User: The target is phosphoinositide phospholipase C from Teleostei.

Target sequence: MWCSATDKDETSHKQEGVQDDEDVKLMLQGSSMVKVRAPRWQKRRTLKLLEDGVTIWCQSHKTSSRAKEQQSFSVMDVECVREGCQSETLQQMVGSVPENSCMTVVFKGPRKSLDLVCQSQQEAQHWSRGIRKLQERVENMTQKEKLDQYPDLRSFEIV

Starting nanobody, numbered sequentially: QVQLVESGGGLVQPGGSLRLSCAASGFTISDYTMTWVRQAPGKGPEWIADIDQSGNTYRDDSTKGRFTISRDNAKNTLYLQMTSLKPEDTALYYCTAYNIGPSDEGWIKYYRGPGTQVTVSS

Predicted starting complex, target first:
Amino acid sequence: MWCSATDKDETSHKQEGVQDDEDVKLMLQGSSMVKVRAPRWQKRRTLKLLEDGVTIWCQSHKTSSRAKEQQSFSVMDVECVREGCQSETLQQMVGSVPENSCMTVVFKGPRKSLDLVCQSQQEAQHWSRGIRKLQERVENMTQKEKLDQYPDLRSFEIV
Amino acid sequence: QVQLVESGGGLVQPGGSLRLSCAASGFTISDYTMTWVRQAPGKGPEWIADIDQSGNTYRDDSTKGRFTISRDNAKNTLYLQMTSLKPEDTALYYCTAYNIGPSDEGWIKYYRGPGTQVTVSS
């Protein structure tokens, strides 16, 4: 009677709450940032969360569309995000960048960390929190849900 | 020549108000994220508030409701309205301007003024 079919479909939206999250909304719109590899190596990049809610696209300036595809990563490959000038490279730039707008994406495994200077402190906070929230969302999914939404993740499960 | 010059500081009694100004020359402030920062003796810099290129404002929760950032693009000037001042607000207040530049090969633009002293004391 009361717990009948009406409550099981109360929301037609999949992933309810994630697309309404303020941090995730900003990431879906995309942000212009500066990627830094050295004090004299600074490149503008656009970082954007893709609609799969897992893949972050980082537009390469090297101008080919193939180079753009090579500049993406999964939130599940992220070990942590550090706000501020917390990398060796960013430390060399203290006084030359707004420290509160800096962040470092540290990857699992041997991939080199990504040093970024955002447009504002709020952008850095949005991206740092958003990545953490998206990681937690995927970690809480069942194995079937992961395969249904992220079939490409099967290619990363090395036997 | 790029320059940021803060003014409006001084000695004020607890509970008082001050309006700080940051006059910019050599660049257009509406093209930059403009920020107020303060630093008390023996302490690190403390971010207070910023206003982005679109005019959206953000402020630290500890000063919420007492400090308001604004700008006047025609005068190329940034403001900080401070009310209900406390002795803990005693610090050097300075502004910064930040922009990531227009192209991949552009350098980060980051400017910082010398500051204006605010002293809150009986």

The structures and binding effects discussed here are computed, not measured.

The first mutant is Tyr98Phe, in CDR3. The binder's tyrosine lies against target Pro98, Val117, Cys118 and Gln119 and hydrogen-bonds to the Cys118 backbone. What happens without its hydroxyl?

Reply: The edit is expected to enhance affinity, and this mutant becomes the current lead. Phenylalanine stays against target Pro98, Val117 and Gln119 but gives up the Cys118 contacts. This partly nonpolar patch may accommodate the ring more easily without the hydroxyl.

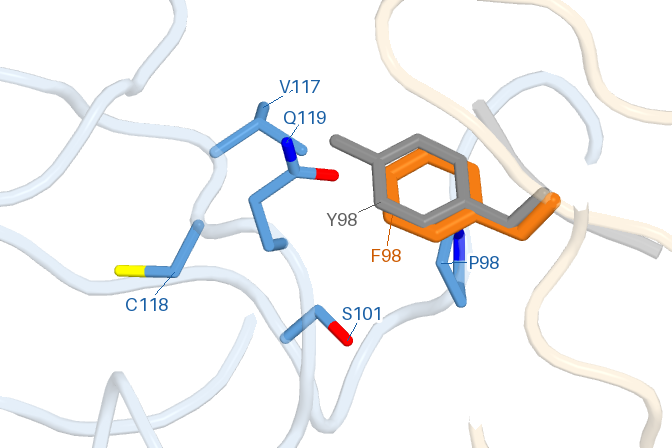
Tyr98Phe, with the old side chain in gray, the new one in orange, and target residues including Pro98, Val117 and Gln119 in blue. These views use one predicted model apiece and draw its polar contacts as dashes; the discussion ignores those that don't recur across predictions.

User: Binder Ser103, in CDR3, only grazes target Arg44. What does Ser103Asp do?

Reply: It is expected to hurt, so serine stays. Aspartate also makes only marginal contact with Arg44. An acid near an arginine does not guarantee a salt bridge, and the contacts leave the decline unexplained.

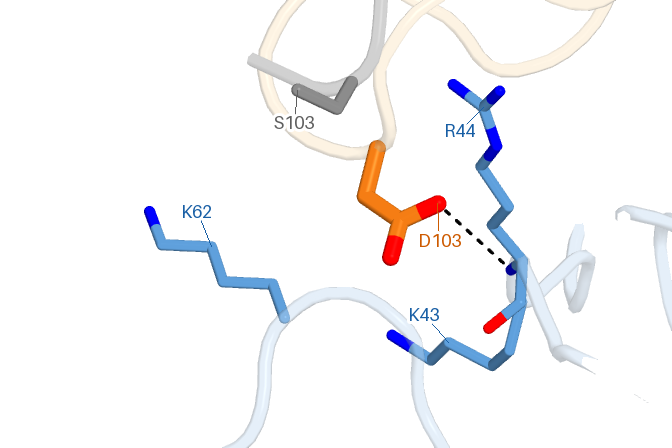
Ser103Asp near target Lys43, Arg44 and Lys62, with the old binder superimposed on the new pose.

User: Its CDR3 neighbor Pro102 also just brushes target Arg44. How does Pro102Leu fare?

Reply: This edit is expected to help, and it joins Tyr98Phe in the current lead. Leucine itself hardly meets Arg44, but binder Asp104 now rests against target His61. Removing proline's backbone constraint may let the loop settle differently.

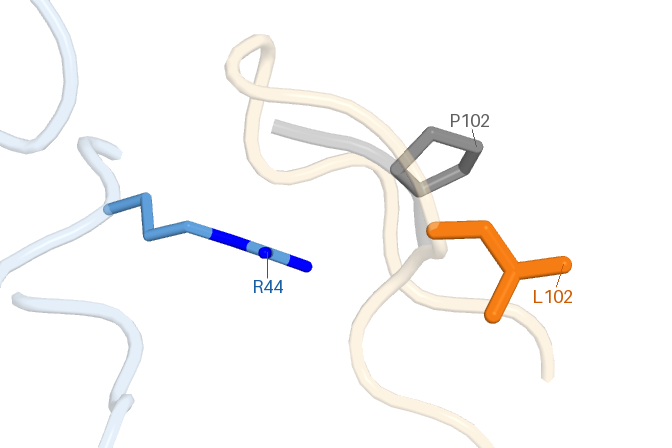
Pro102Leu beside target Arg44.

User: Binder Phe98 contacts target Pro98, Val117 and Gln119. What about a small polar side chain, with Phe98Asn?

Reply: Affinity is expected to stay about the same, and the current lead keeps phenylalanine. Asparagine trades the ring's packing for a hydrogen bond to the target's Gln119 backbone. Binder Ile100 leaves target Ser32 and picks up Pro98 and Val117, perhaps compensating for the ring. The backbone bond to target Arg44 passes from binder Gly101 to Asn99.

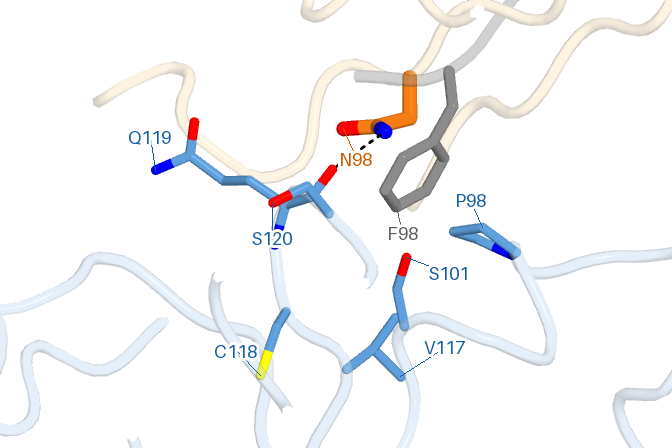
Phe98Asn among target Pro98, Val117, Cys118 and Gln119.

User: Phe98Tyr returns the hydroxyl to that same ring, now with Leu102 in the binder. What follows?

Reply: It is expected to reduce affinity sharply, so phenylalanine remains. Tyrosine touches target Pro98 and Gln119 but misses Val117, and binder Asp50 loses its hydrogen bond to target Gln122. New contacts, including a salt bridge from binder Asp104 to target Arg44, do not make up the difference. The hydroxyl may shift how the binder sits.

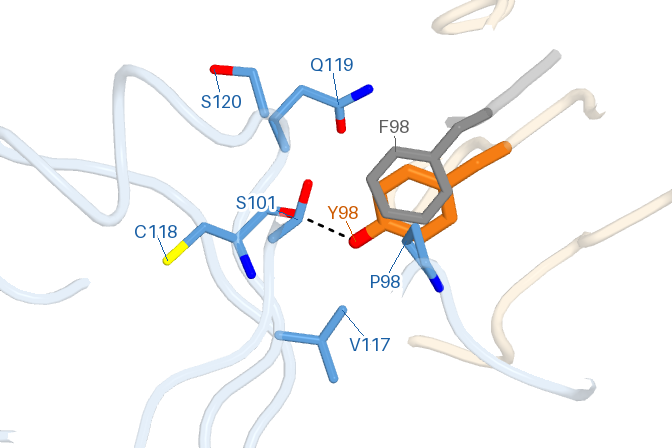
Phe98Tyr with target Pro98, Val117, Cys118 and Gln119.

User: In CDR3, Asp104 rests against target His61. Does lengthening it with Asp104Glu matter?

Reply: Little change in affinity is expected, and the edit is not carried forward. Glutamate reaches target Arg44, His61 and Lys62 and hydrogen-bonds to the Lys62 backbone. The cost of ordering a longer, more flexible side chain may cancel those gains.

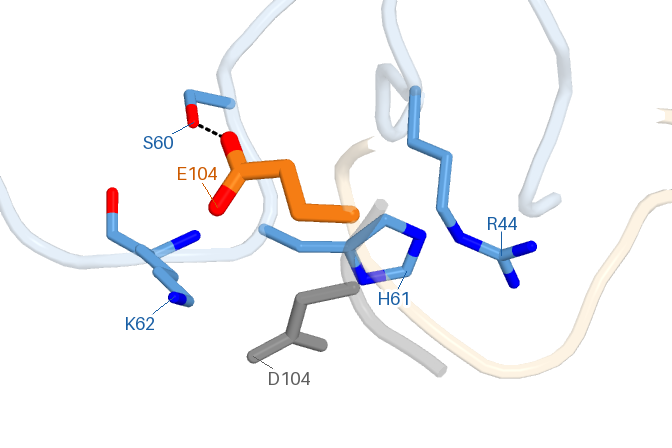
Asp104Glu near target Arg44, Ser60, His61 and Lys62.

User: Over in CDR2, Tyr58 leans on target Gln122. What is the effect of Tyr58Val?

Reply: This mutant is expected to hurt binding badly and is set aside. Valine still touches Gln122, so the contact alone does not explain the loss. A broad, flat ring may cover the glutamine in a way that a short, branched side chain cannot.

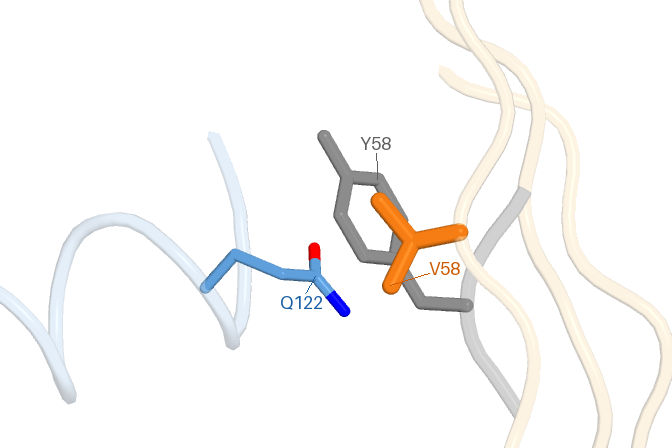
Tyr58Val beside target Gln122.

User: Tyr58Lys swaps that ring against target Gln122 for a long, charged chain. How does it compare with the current lead?

Reply: Lysine is expected to reduce affinity greatly, so Tyr58 stays. No reliable bound arrangement emerges, which leaves its contacts unknown. A flexible, charged chain is plausibly a poor substitute for an aromatic face.

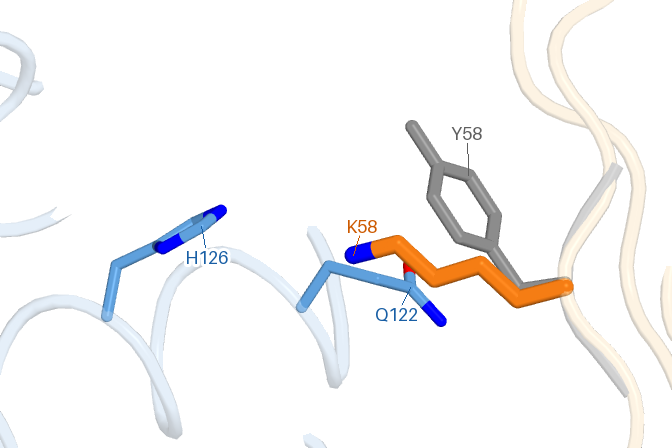
Tyr58Lys near target Gln122 and His126, with the mutant overlaid on the earlier design's pose.

User: Ile108, in CDR3, nestles among target Val34, Val97 and Val117. What does trimming it with Ile108Val do?

Reply: Small as it is, the edit is expected to hurt a great deal, and isoleucine is retained. Valine meets the same residues and adds a backbone hydrogen bond to target Gln42, while binder Asp104 leaves target His61. The contacts offer no clear cause, though the missing carbon may leave this hydrophobic cluster less well filled.

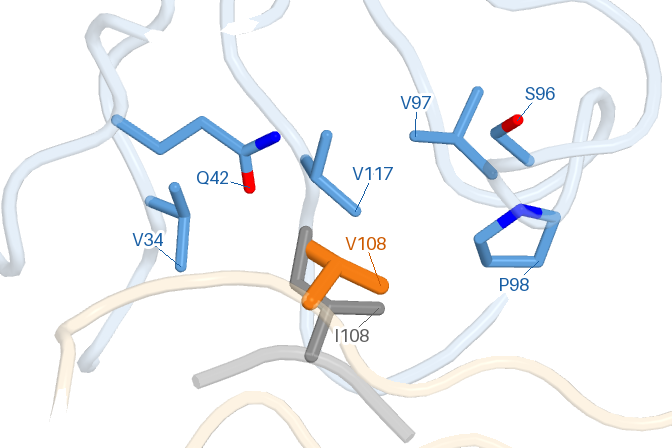
Ile108Val amid target Val34, Gln42, Val97 and Val117.

User: Phe98Ile puts an aliphatic side chain where the binder's ring meets target Pro98, Val117 and Gln119. What is predicted?

Reply: It is expected to reduce affinity substantially, leaving the current lead unchanged. The mutant cannot be placed on the target with confidence. Hydrophobicity alone seems insufficient here, and branching next to the backbone may fit poorly.

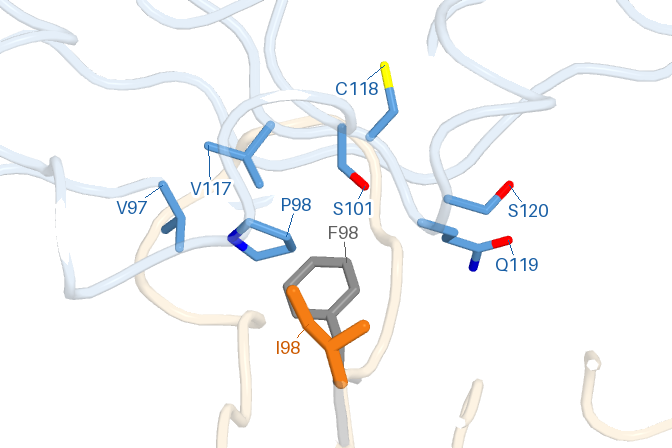
Phe98Ile overlaid on the earlier design's pose, near target Pro98, Val117 and Gln119.

User: Tyr110, in CDR3, lies along the target loop of Gly95, Ser96, Val97 and Pro98. How about Tyr110Trp?

Reply: Tryptophan is expected to hurt severely, so tyrosine is kept. The binding geometry becomes uncertain. The larger ring system may not fit along this loop, or the tyrosine hydroxyl may matter, and this mutant cannot separate the two.

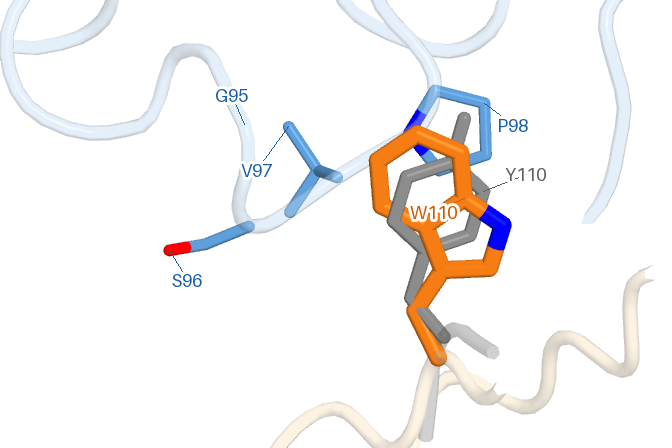
Tyr110Trp alongside target Gly95, Ser96, Val97 and Pro98.

User: Binder Ile100, also in CDR3, covers the target strand at Ser32, Met33 and Val34, plus Gln119. What comes of Ile100Trp?

Reply: The edit is expected to reduce affinity by a wide margin and is dropped. There is no trustworthy pose from which to read contacts. Isoleucine probably fits closely against the strand, leaving little room for a bulky indole.

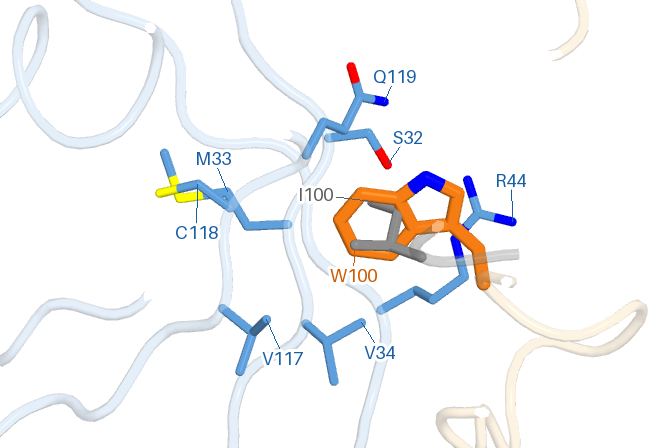
Ile100Trp with target Ser32, Met33, Val34 and Gln119.

User: With Phe98Met, a flexible, unbranched chain replaces the ring against target Pro98, Val117 and Gln119. How does that go?

Reply: It is expected to hurt considerably, and Phe98 stays. Methionine retains target Pro98 and Gln119 but loses Val117, and the bond from binder Asp50 to target Gln122 disappears, although binder Trp107 gains contacts. Phe98Tyr shares both losses, which suggests that this position influences how distant parts of the binder sit.

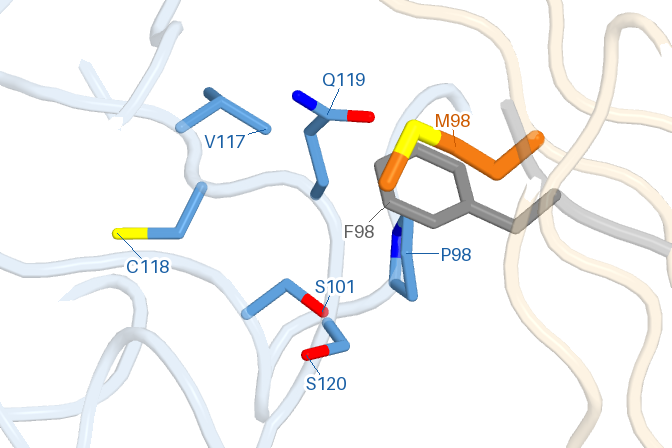
Phe98Met among target Pro98, Val117, Cys118 and Gln119.

User: Back in CDR2, where Tyr58 meets target Gln122, what does Tyr58Thr give?

Reply: Threonine is expected to reduce affinity, though less drastically than valine or lysine, and is not adopted. It still contacts Gln122. Its hydroxyl may suit that polar neighbor better than valine's methyl does, but neither residue supplies tyrosine's broad surface.

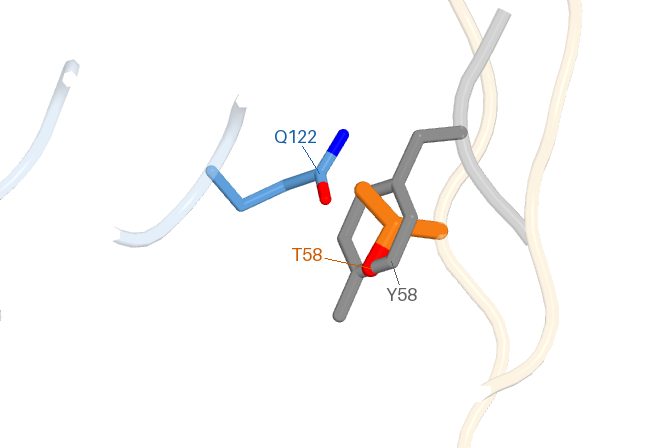
Tyr58Thr beside target Gln122.

User: Phe98Ser leaves a very small side chain where the ring touches target Pro98, Val117 and Gln119. What is the result?

Reply: This edit is expected to hurt heavily, so the current lead stands. Serine makes no consistent contact with the target. The loop's contacts rearrange much as they do with asparagine, but without the hydrogen bond to target Gln119 or the contact between binder Ile100 and target Val117. That may be why asparagine is tolerated and serine is not.

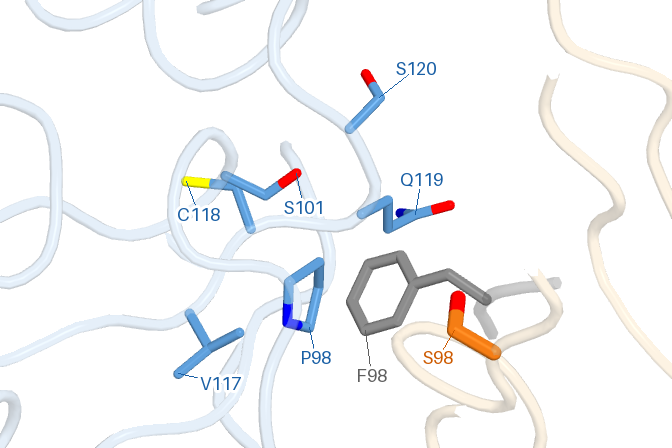
Phe98Ser with target Pro98, Val117, Cys118 and Gln119.

User: Leu102 in CDR3 makes only glancing contact with target Arg44. What does Leu102Asp change?

Reply: It is expected to neither help nor hurt appreciably, and leucine remains. Aspartate scarcely engages Arg44. Binder Thr33 and the Phe98 backbone gain hydrogen bonds to target Gln119, while binder Asp104 loses target His61. Since such different side chains fare alike, the benefit of Pro102Leu probably comes from removing proline.

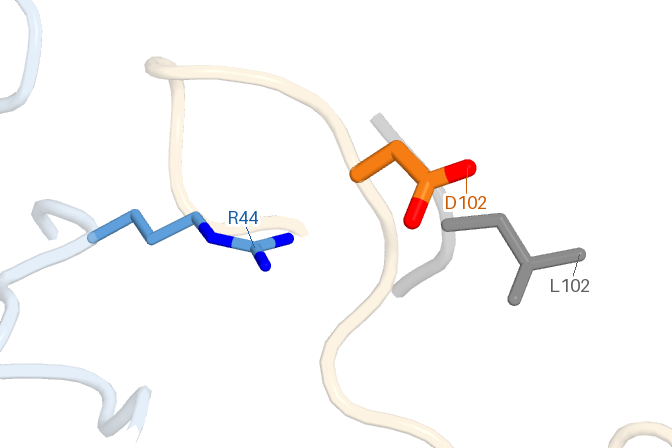
Leu102Asp beside target Arg44.

User: Binder Gly101, in CDR3, hydrogen-bonds through its backbone to target Arg44. What about Gly101Pro?

Reply: Proline here is expected to enhance affinity, and this mutant becomes the current lead. It preserves the bond to Arg44 and adds packing against target Val34. Binder Asp104 gains contact with target Lys43 and a hydrogen bond to the Arg44 backbone, and binder Trp107 reaches target Arg40. Proline likely steadies the loop in a suitable shape while adding nonpolar surface.

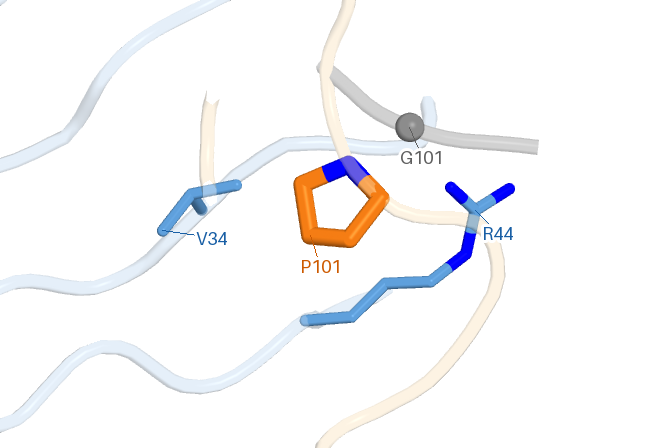
Gly101Pro next to target Val34 and Arg44.

User: Which design is best overall?

Reply: Tyr98Phe+Gly101Pro+Pro102Leu. This combination is expected to enhance affinity greatly over the start, and its interface is predicted with confidence.

Final sequence: QVQLVESGGGLVQPGGSLRLSCAASGFTISDYTMTWVRQAPGKGPEWIADIDQSGNTYRDDSTKGRFTISRDNAKNTLYLQMTSLKPEDTALYYCTAFNIPLSDEGWIKYYRGPGTQVTVSS

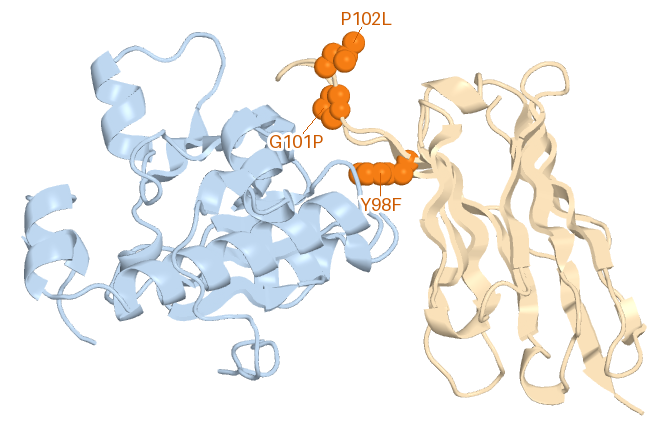
The final complex, with the target in pale blue, the binder in pale orange and the side chains that differ from the start as orange spheres.

User: What does this target want from a binder?

Reply: The predictions favor a closely fitted, largely hydrophobic CDR3. Binder Phe98 sits on target Pro98, Val117, Cys118 and Gln119, and binder Ile100 covers the strand from Ser32 to Val34. Binder Ile108 fills the space among target Val34, Val97 and Val117, while Tyr110 follows the target loop from Gly95 to Pro98. Shape appears critical, since tryptophan at binder position 100 or 110 and valine at 108 are strongly disfavored. At 98, only asparagine matches phenylalanine among the residues tried, with tyrosine, isoleucine, methionine and serine all falling short.

In CDR2, the predictions favor tyrosine at 58 over valine, threonine or lysine. It lies against target Gln122, which also hydrogen-bonds to binder Asp50.

Near target Arg44, backbone shape seems to count for more than added charge. Proline is favored at binder position 101 but not at 102, where leucine and aspartate serve about equally. Either acid is tolerated at 104, while 103 is predicted to do better as serine than as aspartate.